The site on this target, an anaerobic ribonucleoside-triphosphate reductase-activating protein, poses a problem of mixed chemistry. It consists mostly of loops, where isoleucines and valines lie among asparagines, basic side chains and exposed backbone. A binder has to cover the greasy parts without stranding polar groups that give up water when the complex forms.

Target sequence: MKYAMIKPNDIVDGIGICVSFWVQGCCHYCDGCHNKETWDRDGGIDLPPSYIEDIIQLLQKNGVKRNLSILGGEPLTEYNVPIVYMLVKMVKKALSDTKIFLWTGFTFEKLLHSKNSYIVSLIQSLDVLIDGKFELENRDITLWLRGSPNQRVIDVQASLKSGETCLLDREIY

Starting binder, a 63-residue minibinder with three helices: RFSYENLSPKSREILEKFAKFLLERQGLDPDSESSQEFMEDFAEEKFRFYSDDELLKQFKRYR

Computed backbone of the complex, before any changes:
Amino acid sequence: MKYAMIKPNDIVDGIGICVSFWVQGCCHYCDGCHNKETWDRDGGIDLPPSYIEDIIQLLQKNGVKRNLSILGGEPLTEYNVPIVYMLVKMVKKALSDTKIFLWTGFTFEKLLHSKNSYIVSLIQSLDVLIDGKFELENRDITLWLRGSPNQRVIDVQASLKSGETCLLDREIY
Amino acid sequence: RFSYENLSPKSREILEKFAKFLLERQGLDPDSESSQEFMEDFAEEKFRFYSDDELLKQFKRYR
Repeated sequence: MKYAMIKPNDIVDGIGICVSFWVQGCCHYCDGCHNKETWDRDGGIDLPPSYIEDIIQLLQKNGVKRNLSILGGEPLTEYNVPIVYMLVKMVKKALSDTKIFLWTGFTFEKLLHSKNSYIVSLIQSLDVLIDGKFELENRDITLWLRGSPNQRVIDVQASLKSGETCLLDREIY
Repeated sequence: RFSYENLSPKSREILEKFAKFLLERQGLDPDSESSQEFMEDFAEEKFRFYSDDELLKQFKRYR
């Protein structure tokens, strides 16, 4: 199992102060991807067996409240799902008020209908999902939490409650 | 090793001011030992990856 990096105090990739967990491996290969070093499944750093406890400690370090961001390559590849699923479940169990954000090149609707019950359960545990593939020709650096306007910032819990996809309003969060 | 004292005056001012802002928004005392450790960790992380102009942009965009 590999990962790309962990940033303990990320103020860019998420909302508030975040621990950002960057997975290794991607299947999308988007033109102009900012994280090409994360494409190779065999790249990156060996994931320590203690990674969940290490991240839980980082989320609370110094008494500073942090949220969790999961991004990098593609968190929802078949080989990343086990590590991301366990991380999400264990963080929510240990720190019930910690918000969890995830970036994916897949779409929310397709993920909710996945035959892989671990993906469905994982998605249903998130607070915010940023979905869709980055599109270089439509790159816009002013967009909140995304690189191109085809990508969405989804309020997962509101969407599950309503049965319709609800976008997150920056002014409310 | 990394220390606030080794940063340029401009970089130190930007990082210290922003780190204190983050702590105070959470109701934390910036003078406590744990807060000082946070400020050092935060500065080291940002110094490694960002120019002063990039840090100012992050500060302006932070909510």

Every structure and binding outcome described here is a computational prediction, and none is a measurement. Each variant is built on the baseline, the best design so far, and compared with it. Substitutions are always in the binder.

## Variant 1: position 22

Leu22 to Tyr, scored against the target, gives a predicted loss in affinity. In helix 1, the leucine rests against target Ile17, and the tyrosine extends that contact to Ile11 and Gly16. However, binder Tyr62 loses Gly16, and binder Ser34 loses its backbone hydrogen bond to target Asn62. The larger ring may gain its surface at the expense of other contacts.

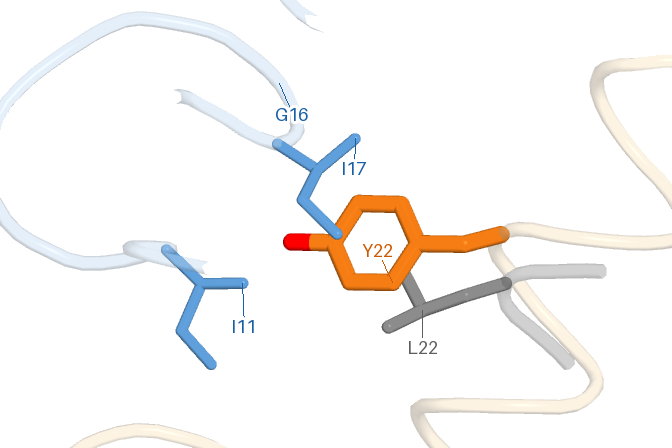
Leu22 to Tyr beside target Ile11, Gly16 and Ile17, with the old side chain gray, the new one orange and target residues blue. Only one of the repeated predictions is pictured each time, with dashes for its possible hydrogen bonds; the description keeps to bonds found in a majority of the models.

## Variant 2: position 58

Carrying Gln58 to Arg, the binder is expected to attach less firmly. The glutamine in helix 3 lies against target Val12, whereas the arginine only grazes Ile141, Leu143 and Arg170. The binder repositions, and its Ser34 and Phe38 lose target Asn62. A long cation seems a poor match for a nonpolar spot with a target arginine nearby.

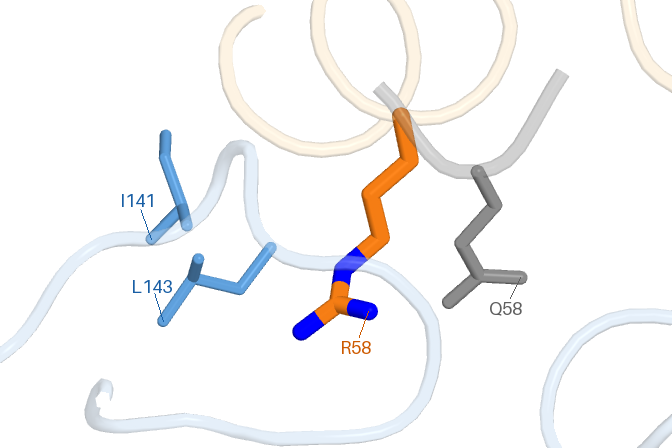
Gln58 to Arg near target Ile141 and Leu143, with the old binder superimposed on the new pose.

## Variant 3: position 62

With Tyr62 to Asp, the binder underperforms the baseline in the prediction. The helix 3 tyrosine covers target Ile11 and Gly16, while aspartate hardly reaches Ile11. A short carboxylate that favors water probably cannot replace the ring's broad nonpolar face.

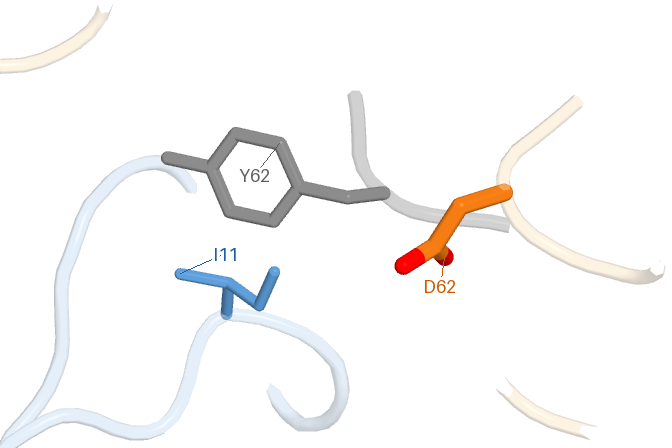
Tyr62 to Asp near target Ile11, with the old binder superimposed on the new pose.

## Variant 4: positions 37 and 62

Following Glu37 to Ser and Tyr62 to Asp, the modelled complex is less stable. Serine in helix 2 retains the glutamate's hydrogen bond to target Asn62 but cannot form its salt bridge with target Lys61. Binder Asp62 makes no lasting contact. Since the aspartate is unfavorable by itself, the serine's share is unclear.

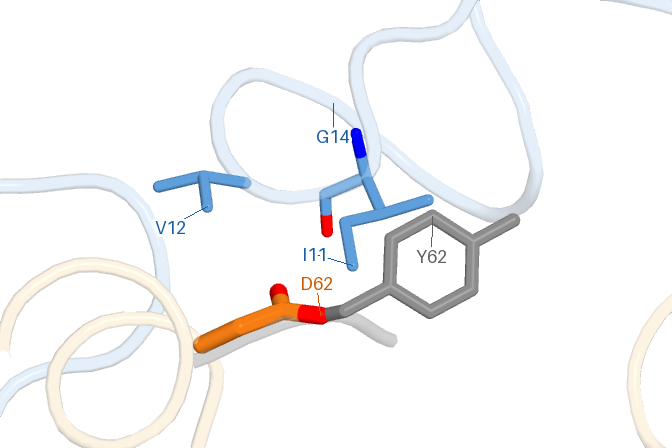
Tyr62 to Asp with target Ile11, Val12 and Gly14, the old binder overlaid on the new pose.

## Variant 5: position 37

Glu37 to Ile brings a large loss in computed affinity. No reliable binding arrangement emerges, so new contacts cannot be read. Isoleucine can supply neither the salt bridge to target Lys61 nor the hydrogen bond to target Asn62. The milder result with serine suggests that polarity matters here, beyond charge alone.

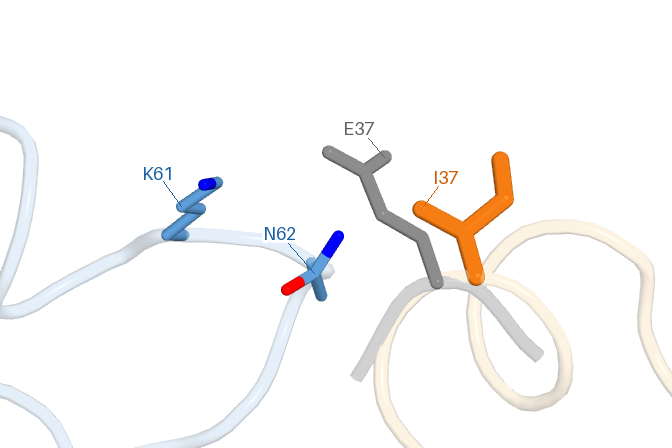
Glu37 to Ile near target Lys61 and Asn62, with the variant placed in the earlier design's pose.

## Variant 6: position 26

With Gln26 to Glu, the binder is predicted to hold the target less firmly. The helix 1 glutamine lies along target Lys65 and hydrogen-bonds to its backbone. Glutamate loses both interactions and touches target Val64 instead, forming no salt bridge with the lysine. The amide can donate a hydrogen bond and the carboxylate cannot, which may explain the difference.

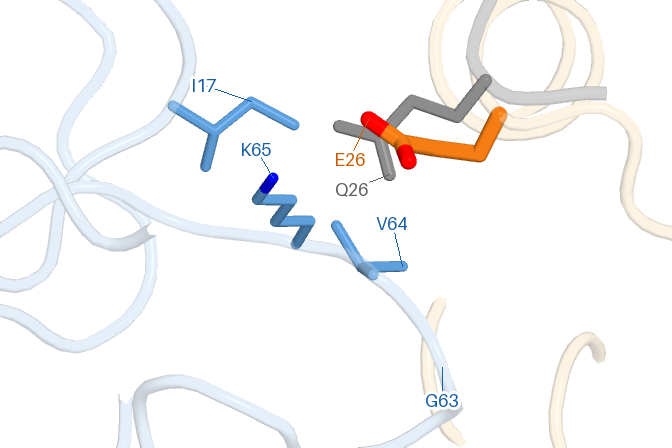
Gln26 to Glu among target Ile17, Gly63, Val64 and Lys65.

## Variant 7: positions 34 and 45

Assessed with Ser34 to Asp and Glu45 to Lys, the binder falls far below the baseline in predicted binding. Both sit in helix 2. Asp34 still touches target Asn62 but lacks the backbone hydrogen bond, and Lys45 gives up the glutamate's packing and hydrogen bond at target Asn9. The binder moves, breaking the salt bridge from its Asp41 to target Lys61. A new positive charge facing a basic site is a plausible cause, though neither substitution is isolated.

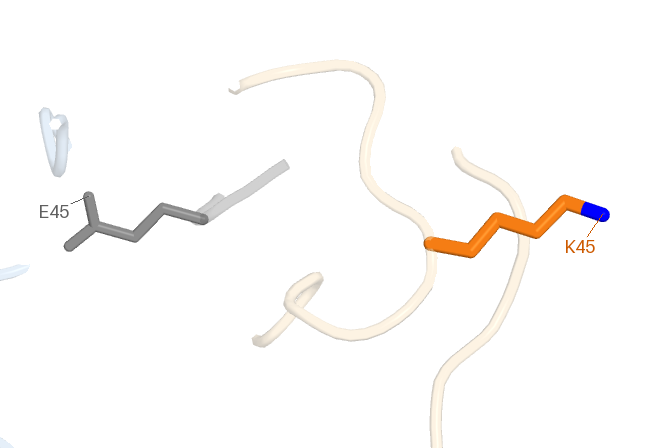
Glu45 to Lys, with the old binder overlaid on the new pose and no target residue near enough to draw.

## Variant 8: positions 46 and 58

Following Lys46 to Gln and Gln58 to Ile, the complex is predicted to be more stable. In helix 2, Gln46 preserves the hydrogen bond to the backbone of target Asn9 and adds contact with Ile11. In helix 3, Ile58 covers target Ile11 as well as Val12. Binder Phe49 and Tyr50 also meet target Lys7 and Val12, respectively. Better burial of the hydrophobic loop and the removal of a positive charge could both contribute. The pair is carried forward as the new baseline.

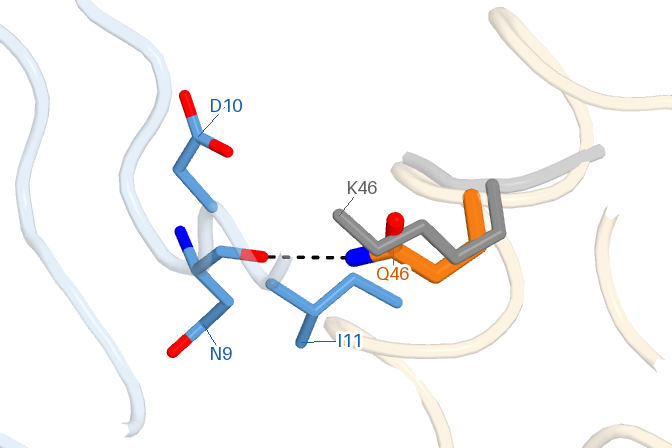
Lys46 to Gln beside target Asn9, Asp10 and Ile11.

## Variant 9: position 41

Asp41 to Asn registers a loss in predicted affinity. The helix 2 aspartate forms a salt bridge with target Lys61, which the neutral amide only brushes. Binder Glu37 and Glu45 also lose hydrogen bonds, to target Asn62 and the Asn9 backbone respectively. With shape nearly unchanged, the missing charge is the likely cause.

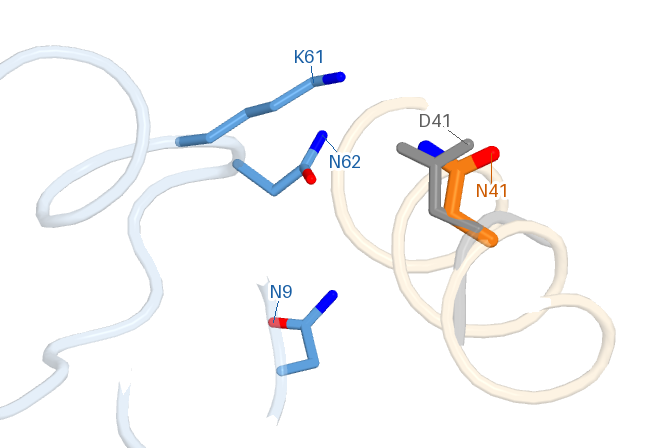
Asp41 to Asn with target Asn9, Lys61 and Asn62.

## Variant 10: positions 23 and 42

Carrying Leu23 to Thr and Phe42 to Trp, the binder is expected to attach much less firmly. Threonine in helix 1 loses the leucine's faint contact with target Val64. Tryptophan in helix 2 keeps target Ile11 and adds Asn9, but binder Gln46 loses Ile11, and binder Tyr62 loses a hydrogen bond to the Gly16 backbone. The indole may crowd its neighbors, or threonine may weaken its helix; the pair cannot separate these effects.

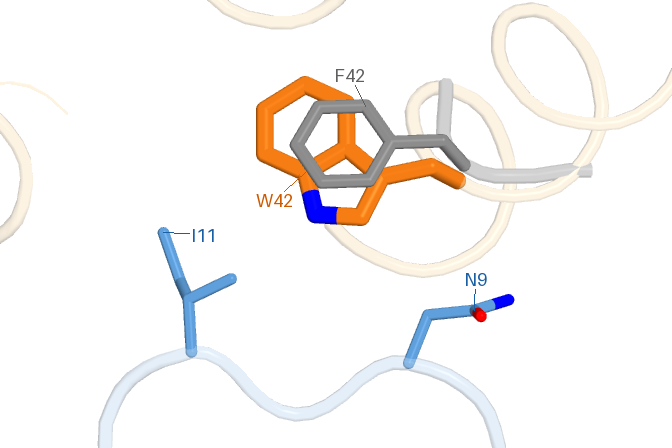
Phe42 to Trp beside target Asn9 and Ile11.

## Variant 11: positions 38 and 61

With Phe38 to Tyr and Arg61 to Tyr, the binder greatly underperforms the baseline in the model. In helix 2, Tyr38 keeps target Asn62 and Val64 but loses Asn9. In helix 3, Tyr61 removes a positive charge near target Arg170 and hydrogen-bonds to it through its own backbone. These modest changes do not explain so large a drop, although burying the new hydroxyl at position 38 could be costly.

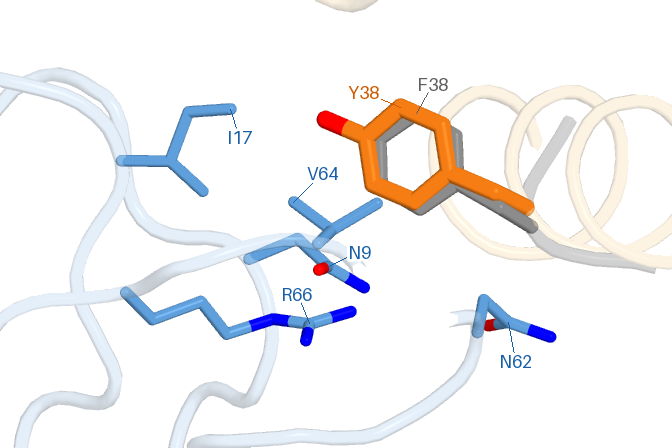
Phe38 to Tyr among target Asn9, Ile17, Asn62, Val64 and Arg66.

## Variant 12: position 38

Following Phe38 to Met, the computed complex is much less stable. Phenylalanine spans target Asn9, Asn62 and Val64, while methionine holds only Asn62. Farther along helix 2, binder Glu45 loses its hydrogen bond to the Asn9 backbone and Gln46 loses target Ile11. Hydrophobicity alone appears insufficient without the ring's flat, rigid shape.

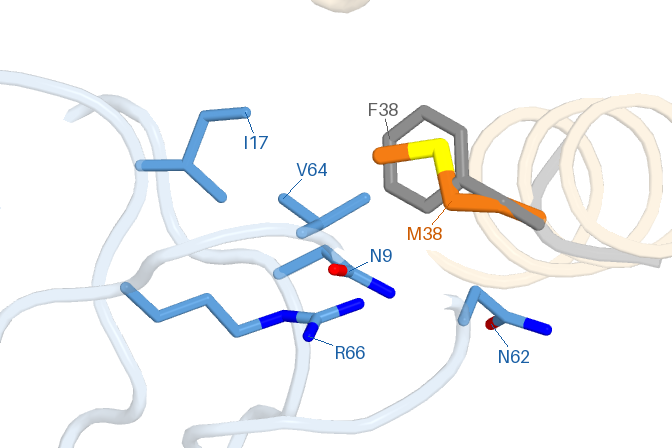
Phe38 to Met among target Asn9, Ile17, Asn62, Val64 and Arg66.

## Variant 13: position 42

Phe42 to Met, scored against the target, shows a large predicted loss in affinity. Methionine keeps target Ile11 and even reaches Ile17, yet binder Tyr62 loses its packing and hydrogen bond at Ile11, and binder Phe38 loses target Asn9. The ring at position 42 may help hold the surrounding aromatics in place, a job that a flexible chain would do poorly.

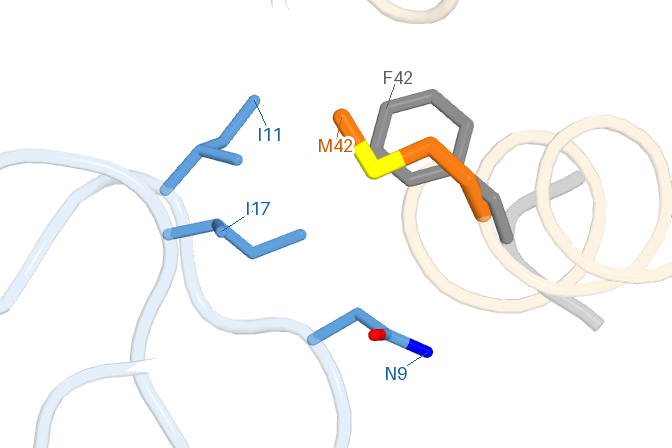
Phe42 to Met with target Asn9, Ile11 and Ile17.

## Variant 14: position 38

Carrying Phe38 to Gln, the binder is predicted to attach far less firmly. The model finds no trustworthy placement for it. A flexible, polar amide probably cannot replace the ring against target Val64 and the flanking asparagines, in keeping with the result for methionine.

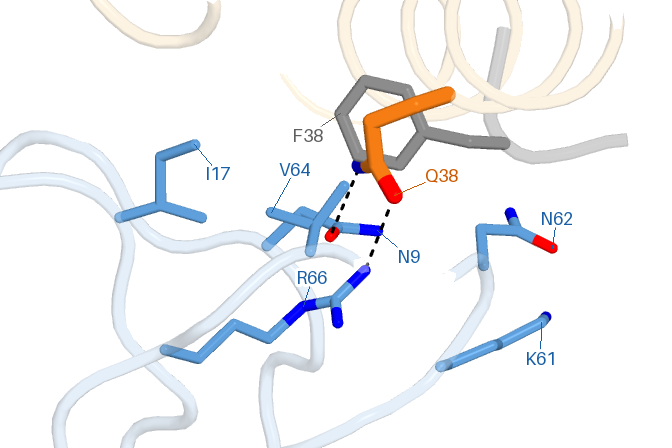
Phe38 to Gln with target Asn9, Ile17, Lys61, Asn62, Val64 and Arg66.

## Variant 15: positions 42 and 62

Assessed with Phe42 to Arg and Tyr62 to His, the binder does far worse than the baseline in predicted binding. Arg42 touches target Asn9 and Ile11, but His62 retains neither the tyrosine's packing against Ile11 nor its hydrogen bonds to the Ile11 and Gly16 backbone. The binder settles differently, and its Gln46 loses target Asn9 and Ile11. Both substitutions put more polar groups by a greasy patch, so either could be responsible.

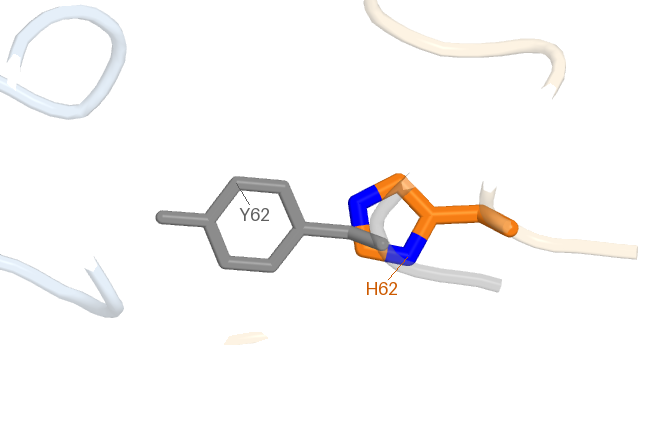
Tyr62 to His, with the old binder overlaid on the new pose and no target residue within drawing range.

## Variant 16: positions 28 and 50

Following Leu28 to Phe and Tyr50 to Phe, both in binder loops, the modelled complex is less stable. Phe28 adds target Gly63 to the leucine's contact with Val64, and Phe50 stays against target Val12. Binder Ser34, however, loses its backbone hydrogen bond to target Asn62. Extra bulk at position 28 may disturb that bond, but the lost hydroxyl at position 50 could also matter.

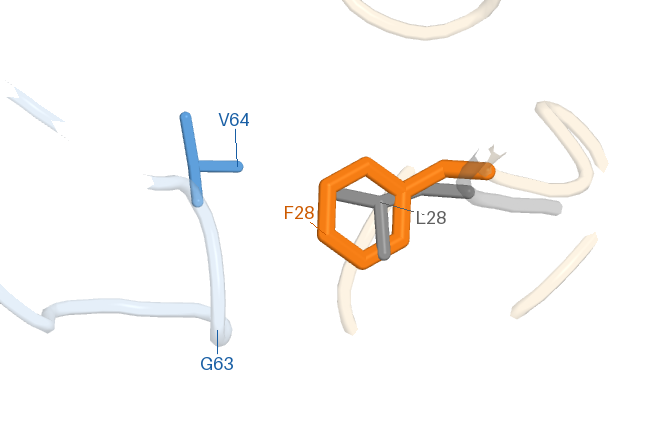
Leu28 to Phe beside target Gly63 and Val64.

## Variant 17: positions 22 and 34

Leu22 to Ile together with Ser34 to Ala yields a predicted gain in affinity. Ile22 still meets target Ile17, and Ala34 keeps both the packing and the backbone hydrogen bond at target Asn62. Binder Glu37 gains packing against Asn62, while some contacts elsewhere lapse, including binder Phe49 with target Lys7. The contacts do not clearly explain the gain; alanine may steady helix 2, or isoleucine may fit more snugly. Both substitutions enter the baseline.

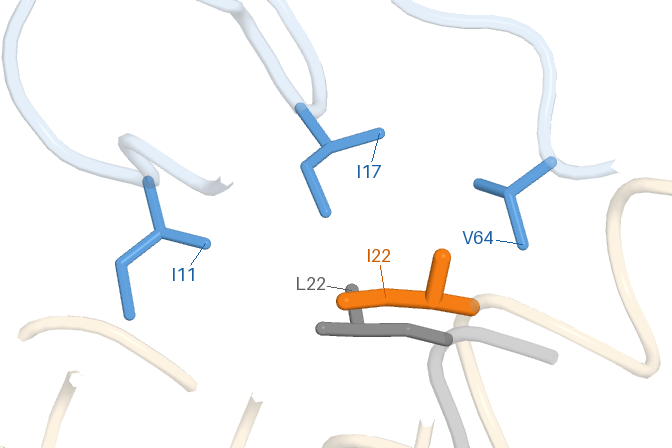
Leu22 to Ile with target Ile11, Ile17 and Val64.

## Variant 18: positions 34 and 55

With Ala34 to Leu and Leu55 to Phe, the binder is expected to grip much less firmly. Leu34 touches target Asn62 but loses the backbone hydrogen bond, as aspartate does in variant 7, suggesting that a close approach needs a small residue. In helix 3, Phe55 loses the leucine's slight contact with target Ile11 and might also disturb the binder's own packing. Their separate effects are unknown.

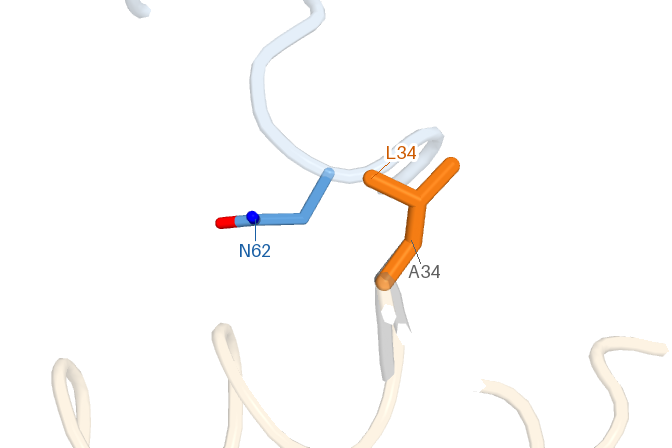
Ala34 to Leu beside target Asn62.

## Variant 19: position 49

With Phe49 to Arg, the binder outperforms the baseline in the prediction. This helix 2 phenylalanine has no persistent target contact in the baseline, whereas arginine lies against target Lys7. That brings two positive charges together, so the contacts alone do not account for the gain. Packing between the long side chains, or the removal of an exposed hydrophobic ring, may outweigh the repulsion. The substitution is kept.

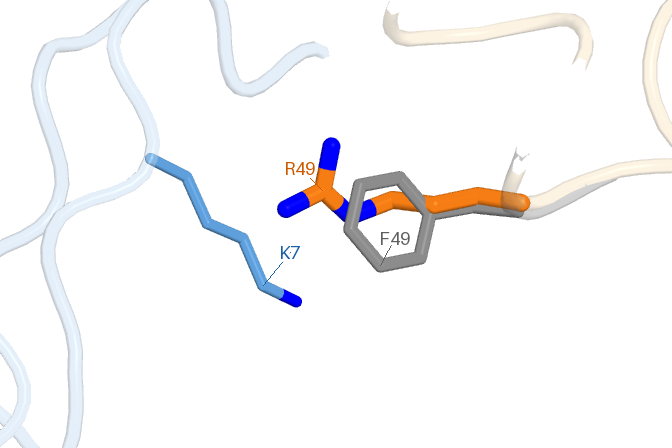
Phe49 to Arg beside target Lys7.

## What the target asks of a binder

The best design overall is variant 19, which combines Leu22 to Ile, Ser34 to Ala, Lys46 to Gln, Phe49 to Arg and Gln58 to Ile. It is predicted to bind far better than the starting design, and its interface is modelled with confidence.

Final sequence: RFSYENLSPKSREILEKFAKFILERQGLDPDSEASQEFMEDFAEEQFRRYSDDELLKIFKRYR

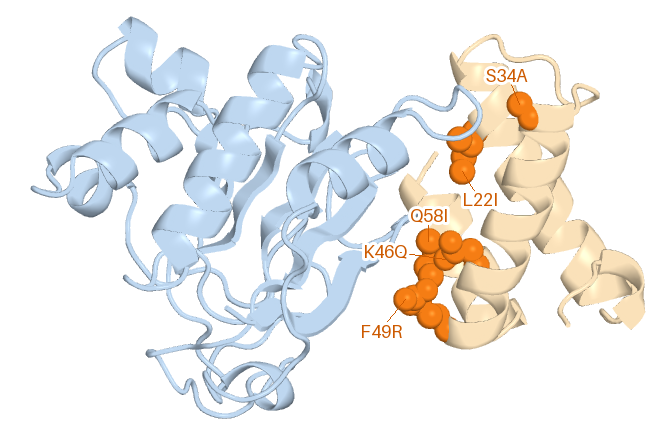
The whole final complex, with the target pale blue, the binder pale orange and side chains that differ from the start as orange spheres.

The predictions favor a well-fitted nonpolar cover for target Ile11, Val12, Ile17 and Val64. Binder Phe38 and Phe42 appear most demanding, as every variant replacing either fares far worse. Tyr62 adds an aromatic face and a hydrogen bond to target backbone, and Phe18, never varied, also covers target Ile11. Aliphatic side chains at binder positions 22, 28 and 58, with Tyr50, complete the cover.

Around it, the predictions favor specific polar partners: an acid at binder position 41 for target Lys61, a hydrogen-bonding residue at 37 for target Asn62, and glutamine at 26 for the target Lys65 backbone. Binder Glu45 and Gln46 engage target Asn9. A small residue appears to suit position 34, and arginine suits the edge at 49, although the support for positions 34, 45 and 46 comes from paired substitutions.

The changes to avoid, by these predictions, are flexible or polar replacements for the central rings, loss of the charge at 41, a hydrophobe at 37, an acid at 26 and arginine at 58. Added bulk also calls for caution, since larger side chains here often gain a contact while others nearby are lost.